Nanobody design against a Ryr domain protein

The target is a ryanodine receptor Ryr domain-containing protein from Hyphomonadaceae, possibly a single domain of it.

Target sequence: MDDAKLTAIARTVHEAMRGWVKAHDGTATPAWANAPKWMKDSSRESVLFAINNPDAPHSAQHDQWMEQKKRDGWTFGKTKDADKKTHPMLIPYDELPEFEQRKDAIVKALALSLSKPL

Starting nanobody, numbered sequentially along the chain: QVQLQESGGGLVQPGGSLRLSCAASGDSFDRLMMGWYRQAPGHQRELVAVKGRRSFAAYTESVKGRFTISRDNARKMVYLQMNSLKPEDTAVYYCNAVRMTSYWSDSPPEEYWGQGTQVTVSS

All structures and binding outcomes here come from computation, and none has been measured.

The first candidate is N96S in the binder's CDR3. The starting design has no reliable pose, so N96 has no assignable partners. The predicted affinity conferred by N96S about equals that of the starting sequence, which remains the parent. Shortening this polar side chain leaves the pose unresolved.

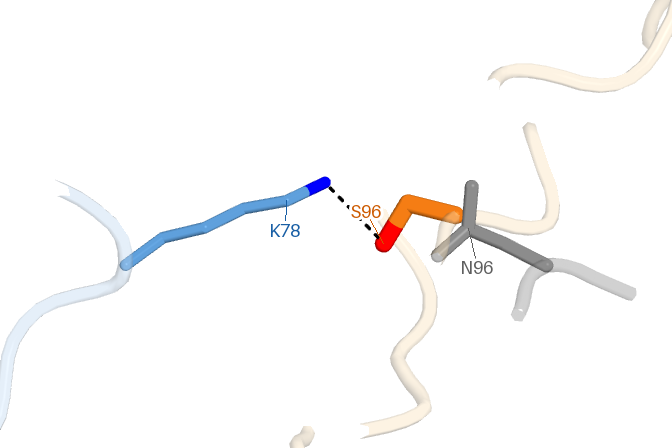
N96S near target K78, with the old side chain in gray, the new one in orange and target residues in blue. These views use one predicted model apiece and draw its polar contacts as dashes; the discussion ignores those that don't recur across predictions.

Next is F56M/T101V/Y103W, which changes CDR2 and CDR3 residues that likewise have no defined contacts. Predicted affinity diminishes versus the parent sequence, and the edits are dropped. There is still no dependable pose from which to explain the loss.

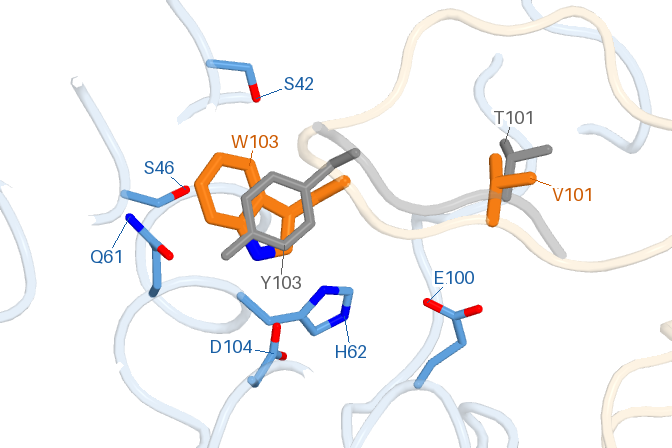
Y103W and T101V near target S42, H62 and E100, with the old binder laid onto the new pose.

D106P replaces a CDR3 aspartate, again without known partners. For this binder, D106P greatly helps predicted binding, and the candidate becomes the parent sequence. A pose emerges in which P106 rests against W38, M39 and S42 on a target helix. Proline removes a charge and restricts the backbone, so it probably suits this largely nonpolar patch while steadying the loop.

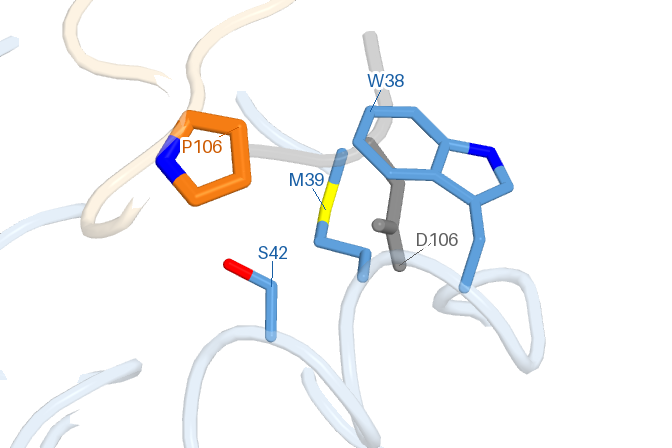
D106P with target W38, M39 and S42, the old binder laid onto the new pose.

M33L alters a CDR1 methionine that lies against target I91. The predicted affinity it confers trails that of the parent sequence, so it is set aside. L33 meets target F76 instead, while binder A58, M100 and T101 lose their packing against target F76, L96 and E100, respectively. The shorter, branched side chain may fit this arrangement less well.

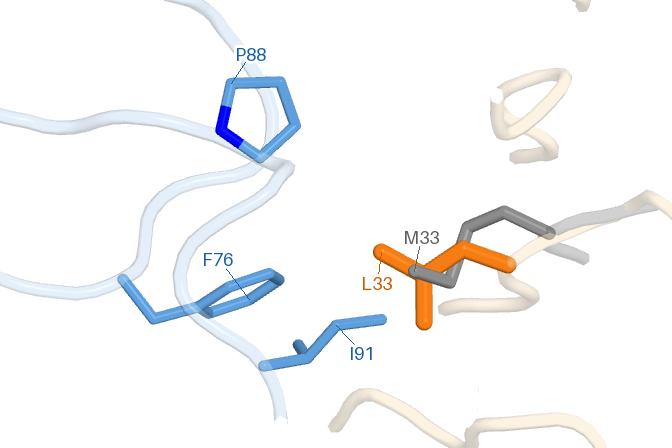
M33L among target F76, P88 and I91.

R31N/W104N/P109F spans CDR1 and CDR3. R31 forms salt bridges with target D25 and E100 and lies against P97 and F99. W104 contacts target Q61, H62 and W65, with its backbone hydrogen-bonded to S46, and P109 has no steady partner. Predicted affinity is roughly retained, and the parent sequence stands. N31 keeps only target P97, N104 adds hydrogen bonds to target D104 and the H58 backbone, and F109 grazes target K78. New polar contacts may offset the lost salt bridges.

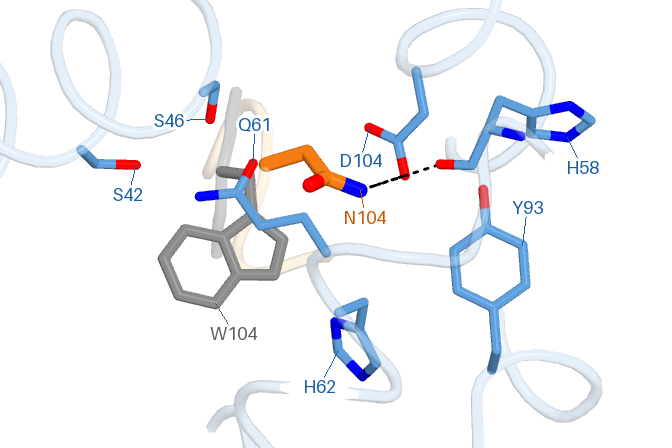
W104N near target S46, H58, Q61 and D104.

Y103R replaces a CDR3 tyrosine whose backbone hydrogen-bonds to target S42. On this parent sequence, the edit hinders predicted binding and is not kept. The pose shifts, and R103 reaches target H62, W65 and M89 and forms a salt bridge with D104. However, binder R31 loses its salt bridge to target E100, and binder M100 and T101 lose packing. These losses plausibly outweigh the arginine's gains.

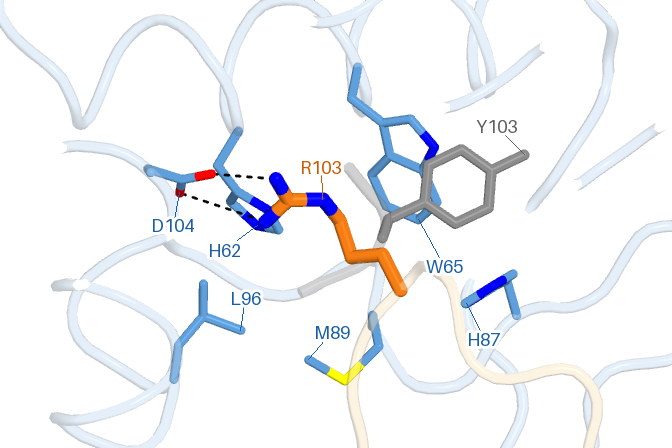
Y103R with target H62, W65, M89 and D104.

R31N now appears alone, removing the arginine that pairs with target D25 and E100 and covers P97 and F99. The modelled affinity falls below that of the parent sequence, so R31 stays. Asparagine again retains only target P97, probably because it lacks the reach and charge to engage the acids. This suggests that W104N, P109F or both compensated for it earlier.

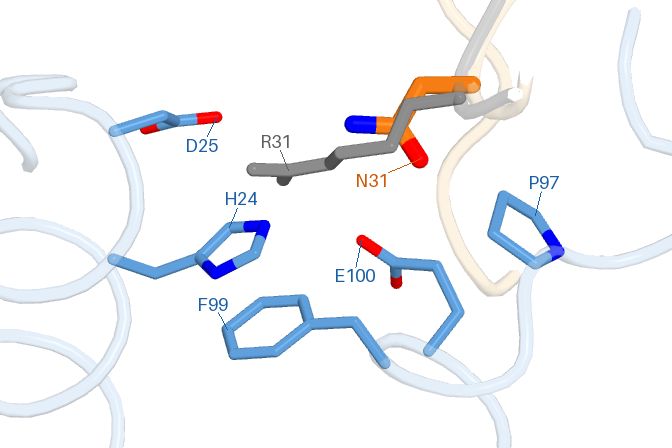
R31N near target D25, P97, F99 and E100.

M33L/Y103R/P109F changes the methionine against target I91, the tyrosine bonded through its backbone to target S42, and the proline with no steady contact. Predicted affinity improves over the parent sequence, and all three edits are carried forward.

The pose shifts. L33 lies against target F76, K78 and P88, with a backbone hydrogen bond to K78. R103 forms salt bridges with target E100 and D104, hydrogen-bonds to H62, and runs along W65, M89 and L96. F109 settles against target K80, H87, P88 and M89. Binder L47, V50 and N96 also engage target K78, although binder R31 gives up target E100. Since M33L and Y103R each lowered predicted affinity alone, the edits probably cooperate to support the new pose. P109F is not isolated, so it cannot take sole credit.

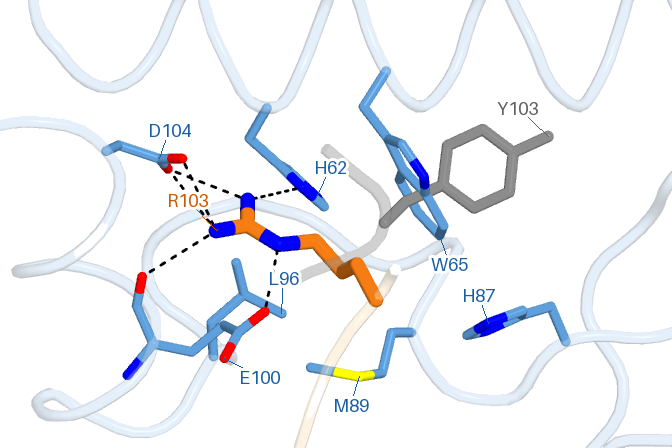
Y103R with target H62, W65, M89, E100 and D104.

V50S/A97V/R103N changes a CDR2 valine against target F76 and K78, a CDR3 alanine that only brushes K78, and the arginine paired with target E100 and D104. For this binder, the combination severely hinders predicted binding and is discarded. No reliable pose remains. Losing both nonpolar packing and salt bridges is a plausible cause, though the edits cannot be judged separately.

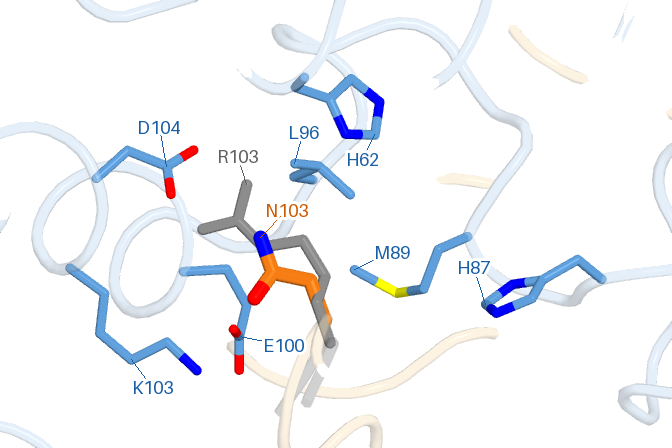
R103N near target H62, M89, E100 and D104.

W104N replaces the CDR3 tryptophan, which in the current pose hydrogen-bonds to target S42 and leans on W65. The predicted affinity conferred by W104N exceeds that of the parent sequence, and this candidate takes its place. N104 hydrogen-bonds to both target S42 and W65, and binder T101 gains a hydrogen bond to target D25. A compact amide seems to satisfy these polar groups better than a bulky ring.

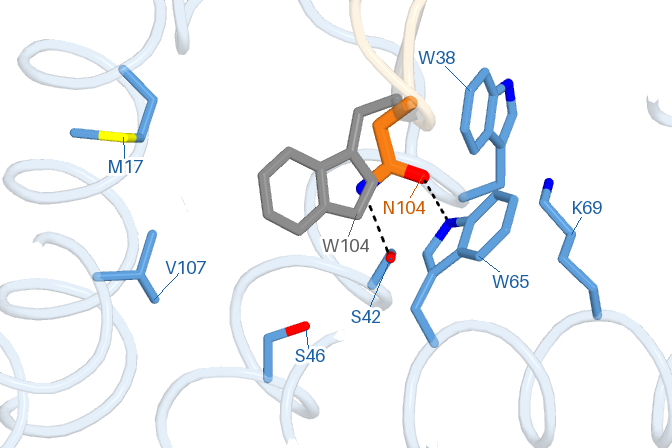
W104N near target W38, S42 and W65.

S55D changes a CDR2 serine whose backbone hydrogen-bonds to target E95. Computed affinity holds about level, and the parent sequence is unchanged. D55 makes the same bond, which likely explains the tolerance, since a main-chain contact need not depend on the side chain.

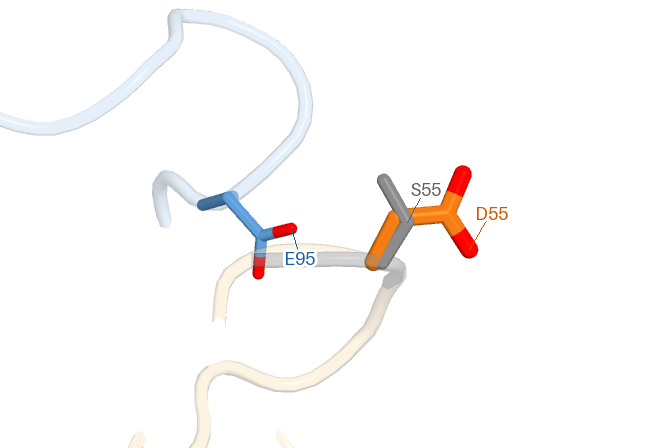
S55D beside target E95.

R53K changes a nearby arginine that touches target E95, bonds to it through its own backbone, and hydrogen-bonds to the backbone of target L96. The edit is essentially neutral for predicted binding and is not adopted. K53 preserves these contacts, and binder D30 gains a hydrogen bond to the target E98 backbone. Either long, basic side chain appears to serve.

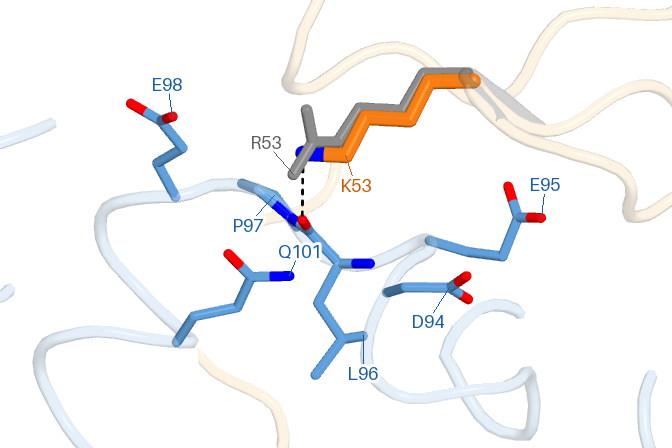
R53K near target E95, L96 and E98.

G52N adds a side chain to a CDR2 glycine that only skims target E95. The expected affinity trails that of the parent sequence, so glycine stays. N52 hydrogen-bonds to the side chain and backbone of target E95, but binder R31 comes away from target P97 and F99, and binder L33 from target F76. The added bulk may displace CDR1, costing more in packing than the new bonds return.

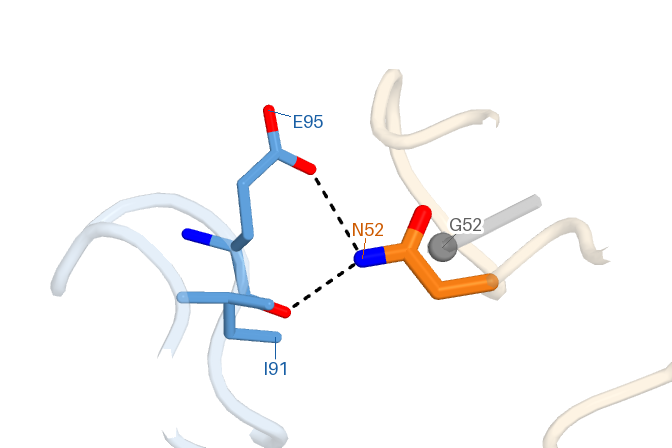
G52N near target I91 and E95.

R54K alters a CDR2 arginine that rests against target D94 and E95, with a backbone hydrogen bond to E95. Predicted affinity is about the same, and the parent sequence is kept. Lysine reproduces the contacts, suggesting that arginine's guanidinium group is not specifically needed.

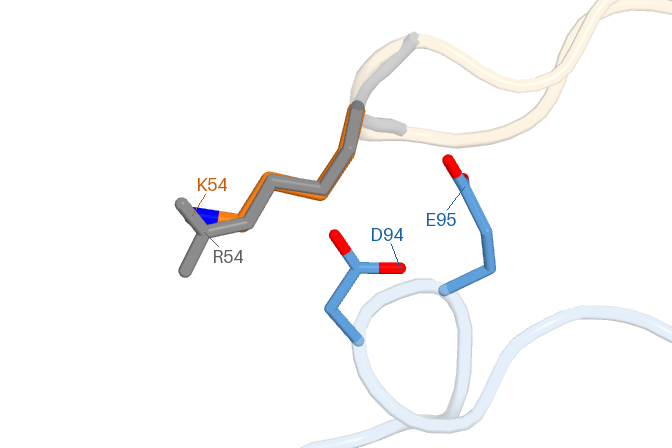
R54K beside target D94 and E95.

R103F replaces the arginine that pairs with target E100 and D104, hydrogen-bonds to H62 and, through its backbone, H87, and lies along W65, M89 and L96. For this binder, R103F sharply hinders predicted binding and is rejected. F103 touches target H62 and W65, and its backbone bonds to S42, as the original tyrosine's did. The salt bridges disappear, and binder L33 and V98 lose target P88. Tyrosine was preferred in the earlier parent sequence, but the present pose appears to depend on arginine's charge and reach.

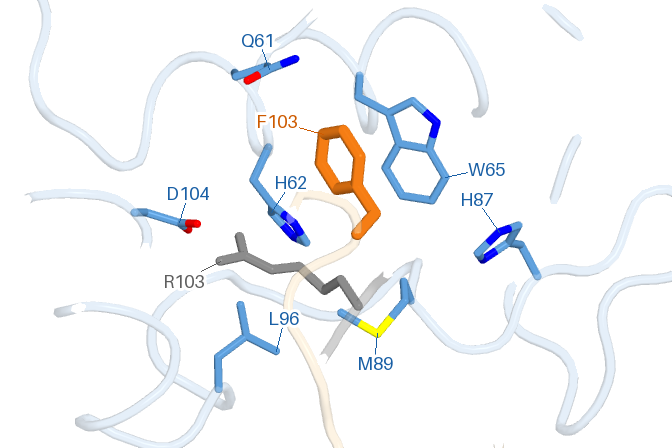
R103F among target H62, W65, M89 and D104.

L33I/R103M/S107G changes the same arginine, the leucine against target F76, K78 and P88, and a CDR3 serine whose backbone bonds to target K80. The predicted affinity falls far short of that of the parent sequence, and none of the edits is kept. The pose shifts, with I33 moving to target I91 and G107 just reaching target W38. M103 contacts target H62, W65 and M89 but cannot form salt bridges. The result fits a need for charge at binder position 103, though the other edits may contribute.

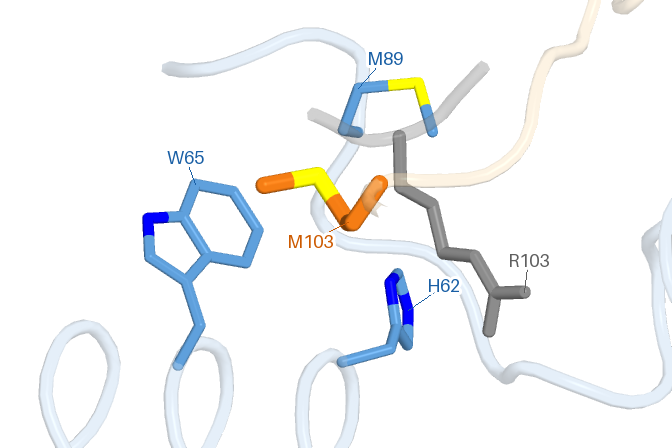
R103M with target H62, W65 and M89, the old binder laid onto the new pose.

S102D changes a CDR3 serine that touches target V21 and hydrogen-bonds to target K103. Predicted affinity is broadly retained, and the parent sequence stays. D102 keeps the V21 contact and forms a salt bridge with target K103, but it also sits near target E100. Attraction and repulsion may roughly cancel.

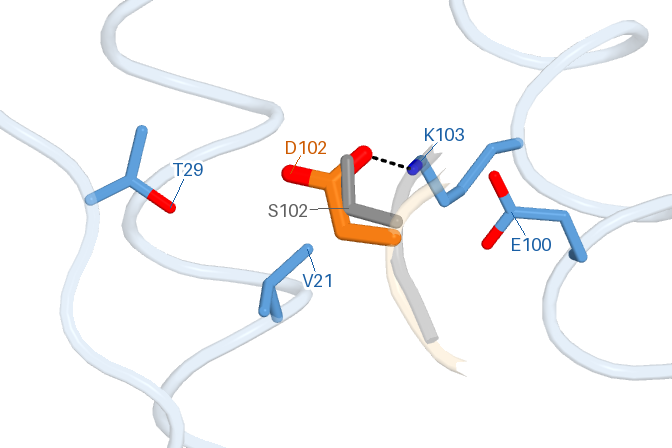
S102D near target V21, E100 and K103.

R99D/R103Y/N104Y changes three CDR3 residues. R99 pairs with target D25, R103 pairs with target E100 and D104, and N104 hydrogen-bonds to target S42 and W65. The combination greatly hinders predicted binding and is dropped. The model no longer places the binder reliably. Reversing one charge and removing another probably works against these acidic partners, and tyrosine restores bulk at binder position 104, but the individual costs are unknown.

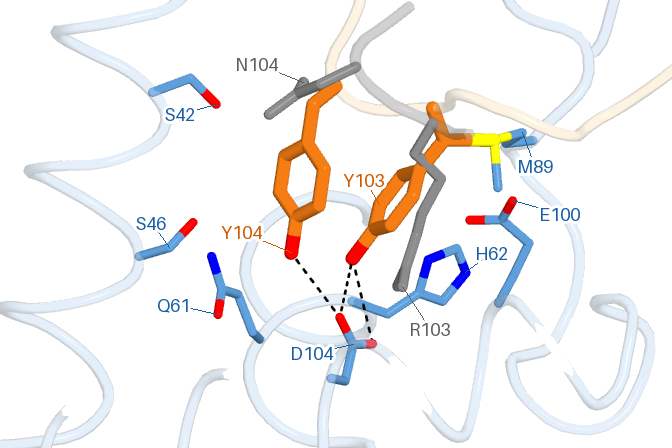
R103Y and N104Y near target S42, H62, E100 and D104.

The best design overall is M33L/Y103R/W104N/D106P/P109F. It has a confidently modelled interface and far better predicted binding than the starting nanobody.

Final sequence: QVQLQESGGGLVQPGGSLRLSCAASGDSFDRLLMGWYRQAPGHQRELVAVKGRRSFAAYTESVKGRFTISRDNARKMVYLQMNSLKPEDTAVYYCNAVRMTSRNSPSPFEEYWGQGTQVTVSS

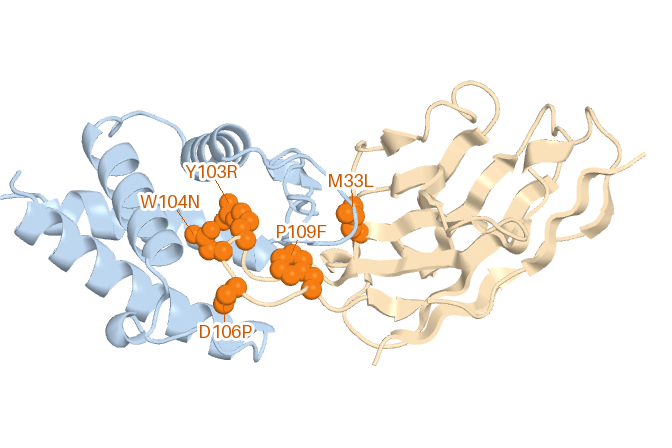
The whole final complex, with the target in pale blue, the binder in pale orange and side chains that differ from the start as orange spheres.

Against this target, the predictions favor a binder whose CDR3 carries much of the interface. They favor proline at binder position 106, which ends up against target P30 and M39, and a compact polar residue such as asparagine at 104, beside target S42 and W65. In the final pose, binder position 103 needs arginine to reach past target W65 and M89 to E100 and D104. That preference appears together with binder L33 and F109, which supply nonpolar packing along the target loop from F76 to M89, so the three are best kept as a set.

The predictions also favor keeping binder R31 and R99 opposite target D25, and nonpolar V50 and F56 against target F76, although only R31 is tested alone, in the earlier pose. CDR2 holds target E95 largely through backbone bonds and tolerates lysine at 53 or 54 and aspartate at 55. Aspartate at binder position 102 is also tolerated, without predicted gain. The changes to avoid are added bulk at binder G52, loss of the positive charges facing the target's acids, and new polar contacts that come at the expense of existing packing.